The starting design is a nanobody that finds no convincing position on its target, a metallopeptidase from Desulfurococcaceae. All structures and effects here are computed predictions, not measurements.

Target: MNRKRYFYDNNLEMLLKDVVNTLKDYFPNIKIDNVKVVVCRNCKSKALARIYMLPPVWRFVLGLEPMYVIEVIEKNFSLLTQSEKIKVFIHELLHIPKNFSGGLRPHGKYVNSYLVDKLYKEYVKRKACVT

Starting nanobody: EVQLVESGGGLVQAGGSLRLSCAASGSGFGSYNQRWYRQAPGKQRELVASIDRGDETEYVDSVKGRFTISRDNAENTLYLQMNSLKPEDTAVYYCWDGGMSGELEIYWGQGTQVTVSS

Structure prediction before any mutation:
Amino acid sequence: MNRKRYFYDNNLEMLLKDVVNTLKDYFPNIKIDNVKVVVCRNCKSKALARIYMLPPVWRFVLGLEPMYVIEVIEKNFSLLTQSEKIKVFIHELLHIPKNFSGGLRPHGKYVNSYLVDKLYKEYVKRKACVT
Amino acid sequence: EVQLVESGGGLVQAGGSLRLSCAASGSGFGSYNQRWYRQAPGKQRELVASIDRGDETEYVDSVKGRFTISRDNAENTLYLQMNSLKPEDTAVYYCWDGGMSGELEIYWGQGTQVTVSS
């Protein structure tokens, strides 16, 4: 029986930072050091990724700023191309309130495939201009 | 949640054709990326064909020119047209959906057997 394990992945951390920096005007208040990426190995889930907020009661007790964890489900996420991985990160980032106030925005108006596609196209356009 | 059901598999002689269908049911059927995978006995599941939201397609080299992936979003159905079939195409074929219309989840179908006799 394989136990669920978490670990960090430097390439995914760098990819997330690249997405936020490239799309800075769409994510102007993201405190990137407060958004962590972890990989879940041996997770039994259909998810590609999930985002967690640090619960408000724990923020209060510990005196912490808002923090988020993007959990990547290794078995599913590893099937993705680079472009698809970028779209997943854009999707998860759209859950974060623009003022970085410490909640999660729901699917629908704030998080949907149209916005992900729009921001992905902008990301690609901006990366091509730099290089 | 999406459920995917493949059909159209069967026994066919080498050089023949089959058309696989993957019908989606439930809400949240994504049009992000849709794929066909296959798995021969004792081998790892491998990508066969992919289609994205913009209808851009990709194929593994061994099926290029013989297989065509397509979809009908009005009918929530993904297709794989398989022509010039070879015995090495024998496998269970799986439909895959990496939807983004709700939760970021992947969905697998149950599979349909394709057997190509020489």
């Amino acid at each position: 029986m394989n136990r669920k394990r978490y670990f960090y992945d430097n390439n995914l951390e760098m990819l997330l930072k690249d997405v936020v920096n490239t799309l800075k005007d769409y994510f102007p208040n993201i405190k990137i050091d407060n958004v962590k990426v972890v990989v879940c190995r041996n997770c039994k889930s259909k998810a590609l990724a999930r985002i967690y907020m640090l619960p408000p009661v724990w923020r209060f007790v510990l005196g912490l700023e808002p923090m988020y964890v993007i959990e990547v489900i290794e078995k599913n996420f590893s099937l993705l191309t680079q472009s698809e991985k970028i779209k997943v990160f854009i999707h998860e980032l759209l859950h974060i309130p623009k003022n970085f106030s410490g909640g999660l925005r729901p699917h629908g108006k704030y998080v949907n495939s149209y916005l992900v596609d729009k921001l992905y196209k902008e990301y690609v356009k901006r990366k091509a201009c730099v290089t | 949640e999406v459920q995917l059901v493949e059909s159209g598999g069967g026994l066919v002689q080498a050089g023949g054709s089959l058309r696989l269908s993957c019908a989606a049911s439930g809400s949240g059927f994504g049009s992000y990326n849709q794929r066909w995978y296959r798995q021969a006995p004792g081998k790892q599941r491998e990508l066969v064909a992919s289609i994205d939201r913009g209808d851009e397609t990709e194929y593994v080299d061994s099926v290029k020119g013989r297989f065509t992936i397509s979809r009908d979003n009005a009918e929530n159905t993904l297709y794989l047209q398989m022509n010039s079939l070879k015995p090495e195409d024998t496998a269970v074929y799986y439909c895959w959906d990496g939807g983004m219309s709700g939760e970021l989840e992947i969905y697998w179908g149950q599979g349909t057997q394709v057997t190509v006799s020489s």

Numbering runs sequentially along each chain. Each variant carries replacements in the nanobody and is compared with the template, the best design so far.

Problem. Nanobody Tyr32 (CDR1) and Gly98 (CDR3) have no reliable contacts yet. Is the predicted effect of Y32N with G98L on affinity positive, negative or null?

Solution. Strongly positive, and this becomes the template. Asn32 hydrogen-bonds to target Lys87, while Leu98 rests against target Leu48, Leu80 and Glu84. The added hydrophobic side chain plausibly provides an anchor, though either replacement could be responsible.

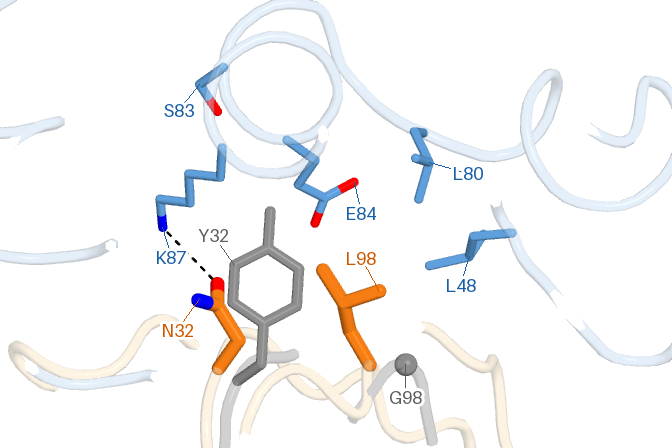
Y32N and G98L near target Leu48, Leu80, Glu84 and Lys87, with old side chains gray, new ones orange and target residues blue. Throughout, dashed lines are the polar contacts of just the one model drawn; the discussion ignores those that don't recur across predictions.

Problem. Arg53 (CDR2) grazes target Ser113 and Asp117. Leu104 (CDR3) pairs backbones with target Leu48 and contacts Val88, His91 and Glu92. Would ordering R53K with L104P give a better predicted binder?

Solution. Yes, and both are kept. Lys53 forms a salt bridge with target Asp117. Pro104 retains all but the Glu92 contact, and its ring may stiffen the loop.

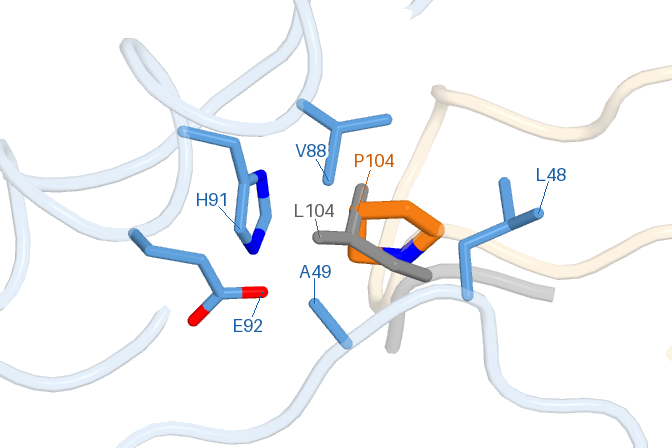
L104P beside target Leu48, Val88, His91 and Glu92.

Problem. Gly28, Gly54 and Gly99, one in each CDR, make no steady contact. Would G28N, G54D and G99D change predicted binding?

Solution. Yes, it strengthens, giving a new template. The new residues make no steady contact either. Nanobody Trp96 and Leu98 gain packing on target Leu79 and Leu48 respectively, while the Asp117 bridge and Asn32's hydrogen bond disappear. The contacts offer no clear explanation.

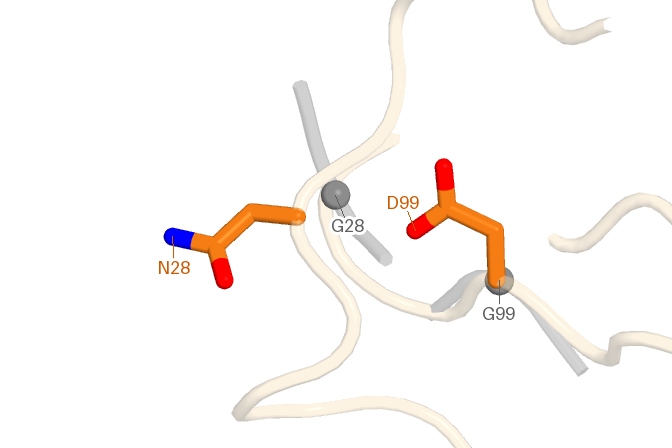
G28N and G99D, with no target residue close enough to draw.

Problem. Lys53 lies near target Lys87. Glu103 (CDR3) hydrogen-bonds to target His107, close to the like-charged Glu92, and Pro104 contacts target Leu48, Val88 and His91. What is the predicted effect of K53R, E103R and P104T?

Solution. Negative, so the template stays. Arg53 bridges to target Asp117, but Arg103 only brushes His107 and Thr104 loses Val88. Those losses may outweigh the better charge pairing.

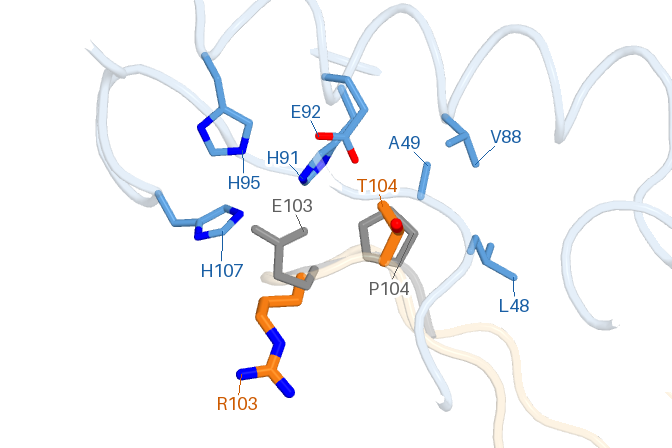
P104T and E103R near target Leu48, Val88, His91, Glu92 and His107.

Problem. In CDR1, Asn33 hydrogen-bonds to target Glu84, while Arg35 forms a salt bridge with it and bonds to target Leu79's backbone. Lys53 neighbors target Lys87. Would N33L, R35Q and K53M give a better predicted binder?

Solution. No, a far worse one, with no dependable placement. Removing two polar partners of Glu84 together is a likely cause.

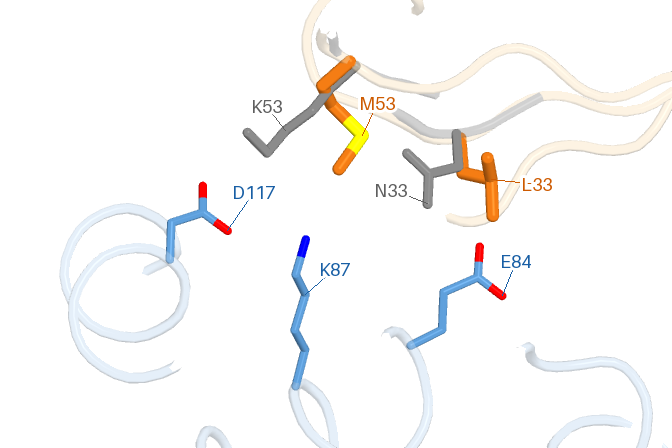
K53M and N33L, laid onto the template's pose, near target Glu84, Lys87 and Asp117.

Problem. In CDR3, Ser101 skims target Ser113, and Ile106 pairs backbones with target Lys46 while touching Leu48 and Asn76. Would S101T with I106E change predicted binding?

Solution. Yes, it is much weaker. Thr101 still only skims Ser113. Glu106 keeps the backbone bond but loses Leu48, suggesting that a charge suits this nonpolar neighbor poorly.

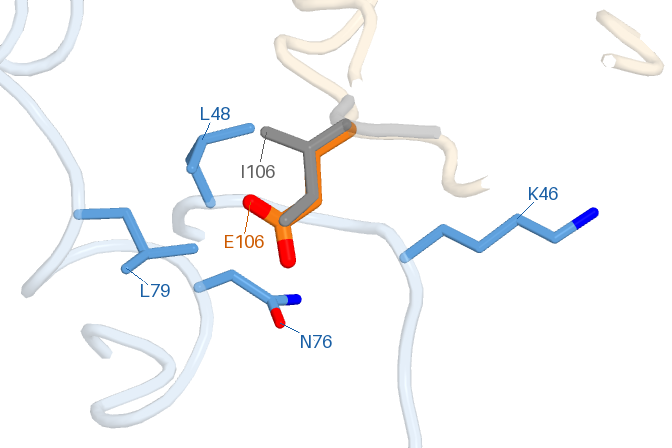
I106E among target Lys46, Leu48, Asn76 and Leu79.

Problem. In CDR3, Met100 lies against target Lys87 and Val88, and Glu105 against target Lys46. How do M100S and E105D affect predicted affinity?

Solution. Very negatively. Asp105 still touches Lys46, but Ser100 loses both of methionine's partners. Serine is probably too short to cover that stretch of helix.

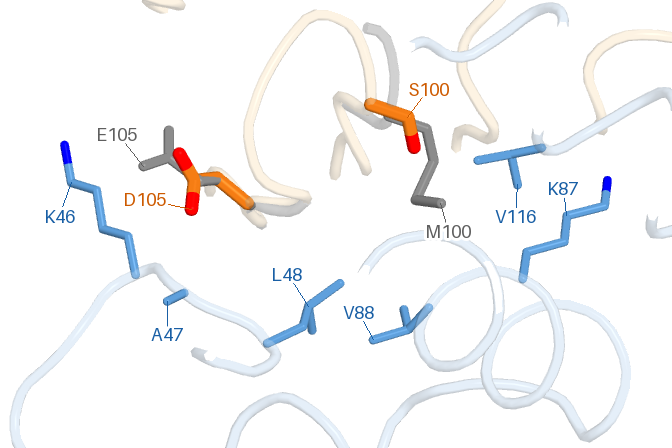
E105D and M100S near target Lys46, Lys87 and Val88.

Problem. Glu56 (CDR2) has no steady partner, and Ser101 hardly reaches target Ser113. Would E56G with S101Q give a better predicted binder?

Solution. No, a roughly equivalent one, so the template stands. Neither new residue adds a firm contact. Nanobody Lys53 regains its bridge to target Asp117, without evident benefit.

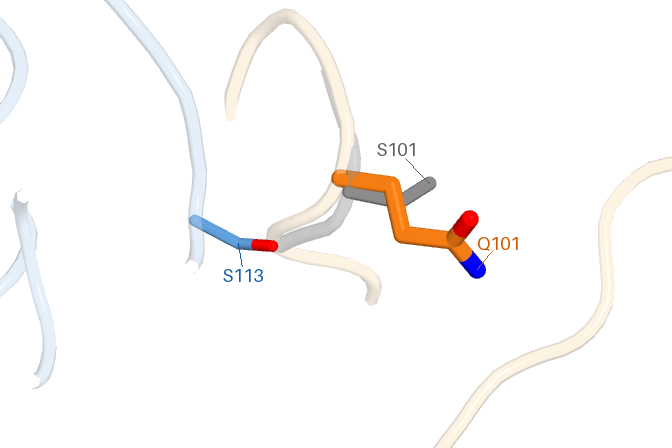
S101Q beside target Ser113.

Problem. Leu98 contacts target Leu48, Leu80 and Glu84; Pro104 contacts target Leu48, Val88 and His91; Tyr107 (CDR3) leans on target Lys46. Would L98M, P104G and Y107W change predicted binding?

Solution. Yes, it weakens greatly. Met98 and Trp107 keep the same partners, but Gly104 retains only its backbone bond. Lost packing and a looser loop are the likely costs.

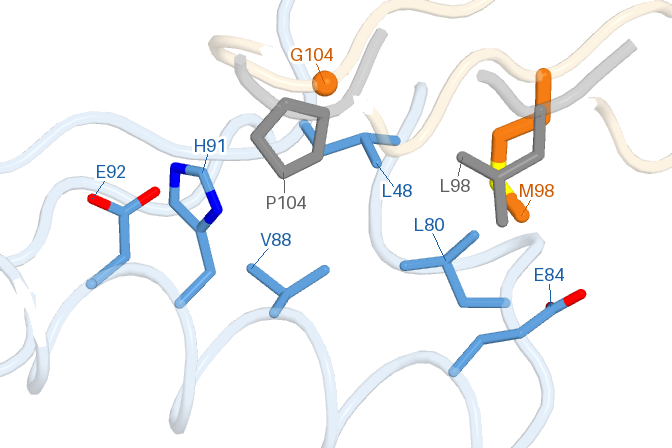
P104G and L98M near target Leu48, Leu80, Glu84, Val88 and His91.

Problem. Arg35 holds target Glu84 and Leu79, Glu103 holds target His107, and Ile106 meets target Lys46, Leu48 and Asn76. What is the predicted effect of R35F, E103L and I106T?

Solution. Strongly negative, and the nanobody shifts. Thr106 keeps its partners, but Phe35 merely touches Glu84 and Leu103 moves to target Ala47. Nonpolar side chains cannot reproduce the lost polar bonds, which probably matters.

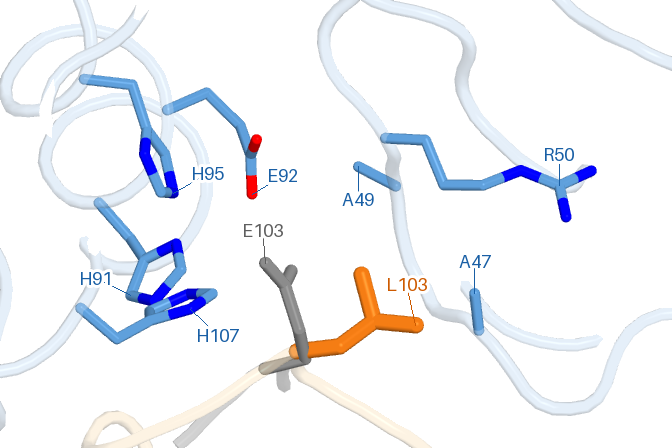
E103L near target Ala47, Glu92 and His107.

Problem. Arg35 pairs with target Glu84, Pro104 sits against target Leu48, Val88 and His91, and Glu105 touches target Lys46. Would R35D, P104D and E105D give a better predicted binder?

Solution. No, a far worse one, lacking a credible pose. Asp35 would presumably repel Glu84, and Asp104 would bring charge into a partly hydrophobic site.

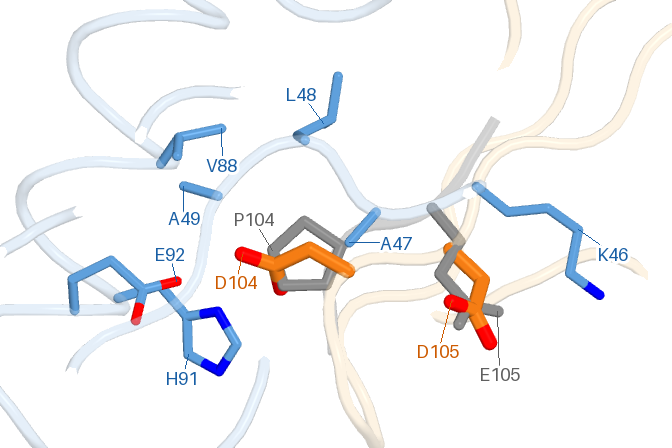
P104D and E105D near target Lys46, Leu48, Val88 and His91.

Problem. Asn33 bonds to target Glu84, Glu103 bonds to target His107, and Glu105 touches target Lys46. Would N33L, E103D and E105N change predicted binding?

Solution. Yes, it is much weaker. Asp103 and Asn105 keep those contacts, but Leu33 touches Glu84 without a hydrogen bond, and nanobody Leu98 slips off target Leu80. Either loss could contribute.

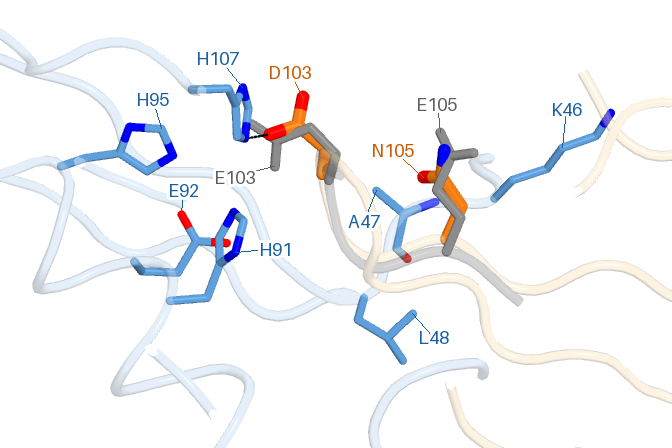
E103D and E105N near target Lys46, Glu92 and His107.

Problem. Lys53 and Glu103 sit near like charges, target Lys87 and Glu92. Glu103 also bonds to target His107, and Glu105 touches target Lys46. How do K53D, E103K and E105Q affect predicted affinity?

Solution. Very negatively. Asp53 bridges to Lys87 but now neighbors target Asp117, trading one repulsion for another. Lys103 leaves His107 for target Ala47, and Gln105 stays on Lys46. Keeping His107 may matter more than relieving repulsion.

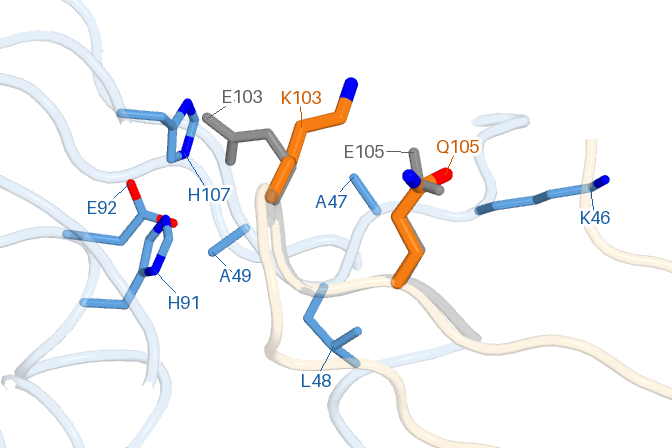
E103K and E105Q near target Lys46, Ala47, Glu92 and His107.

Problem. Trp96 (CDR3) covers target Leu79 and Leu80, and Pro104 fits against target Leu48, Val88 and His91. Would W96H with P104W give a better predicted binder?

Solution. No, a far worse one, with no trustworthy placement. Histidine offers less hydrophobic surface, and tryptophan may be too bulky for proline's site.

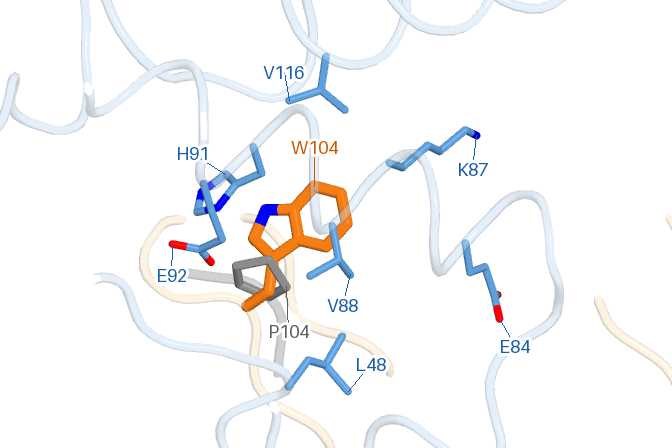
P104W among target Leu48, Val88, His91 and Glu92.

Problem. Leu98 contacts target Leu48, Leu80 and Glu84, Gly102 (CDR3) brushes target His91 and His107, and Glu105 touches target Lys46. Would L98N, G102L and E105D change predicted binding?

Solution. Yes, it weakens greatly, and no reliable pose emerges. Asn98 probably forfeits hydrophobic packing, while Leu102 may crowd the histidines.

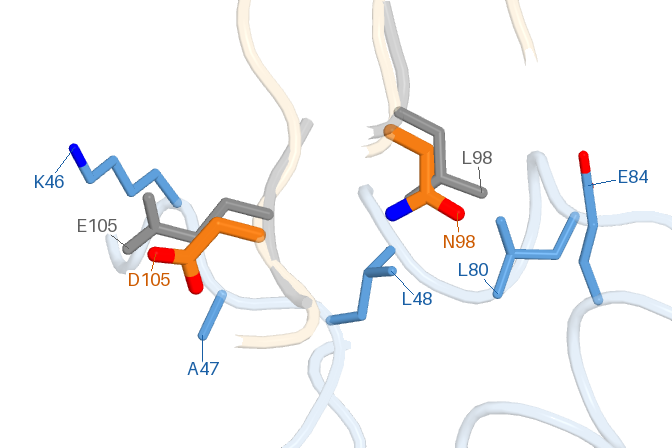
L98N and E105D near target Lys46, Leu48, Leu80 and Glu84.

Problem. Gln34 (CDR1) and Asp52 (CDR2) lack steady contacts, and Ser101 grazes target Ser113. What is the predicted effect of Q34N, D52L and S101Q?

Solution. Positive, and all are kept. Gln101 hydrogen-bonds to Ser113, and nanobody Lys53 bridges to target Asp117. Both Gln101 and that bridge appeared earlier without benefit, so Asn34 or Leu52 may help indirectly, although neither makes steady contact.

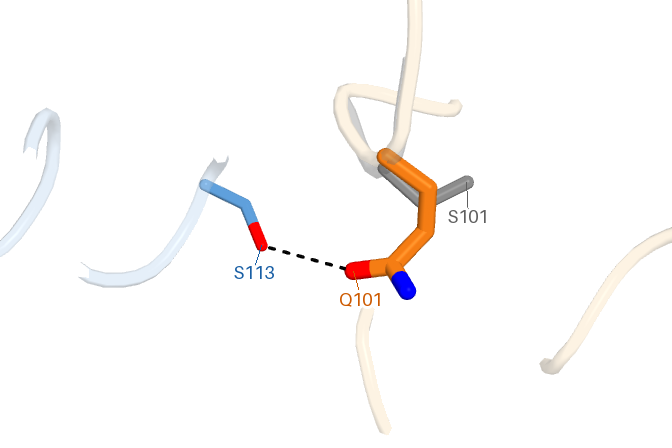
S101Q next to target Ser113.

This variant is the best overall, with a confidently modelled interface and far better predicted binding than the start.

Final nanobody: EVQLVESGGGLVQAGGSLRLSCAASGSNFGSNNNRWYRQAPGKQRELVASILKDDETEYVDSVKGRFTISRDNAENTLYLQMNSLKPEDTAVYYCWDLDMQGEPEIYWGQGTQVTVSS

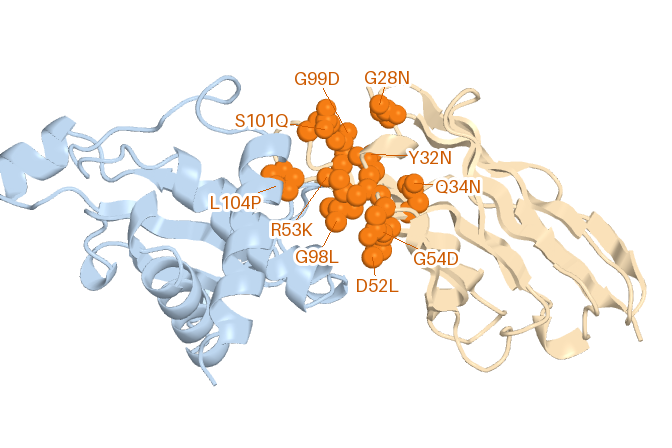
The final complex, target pale blue and nanobody pale orange, with side chains that differ from the start as orange spheres.

Because replacements come in groups, each position's role remains an inference. The predictions favor a CDR3 that lays hydrophobic side chains on the target: Trp96 on Leu80, Leu98 on Leu48 and Leu80, Met100 on Lys87 and Val88, Pro104 on Leu48, Val88 and His91, and Ile106 on Leu48. Backbone bonds from nanobody positions 104 and 106 hold target Leu48 and Lys46.

Around this core they favor polar partners: nanobody Asn33 and Arg35 for target Glu84, Glu103 for target His107, and, less certainly, Gln101 for target Ser113 and Lys53 for target Asp117. They disfavor shrinking or charging the hydrophobic contacts, adding bulk at nanobody positions 102 or 104, stripping Glu84 of its partners, and giving up the His107 bond to improve charge pairing.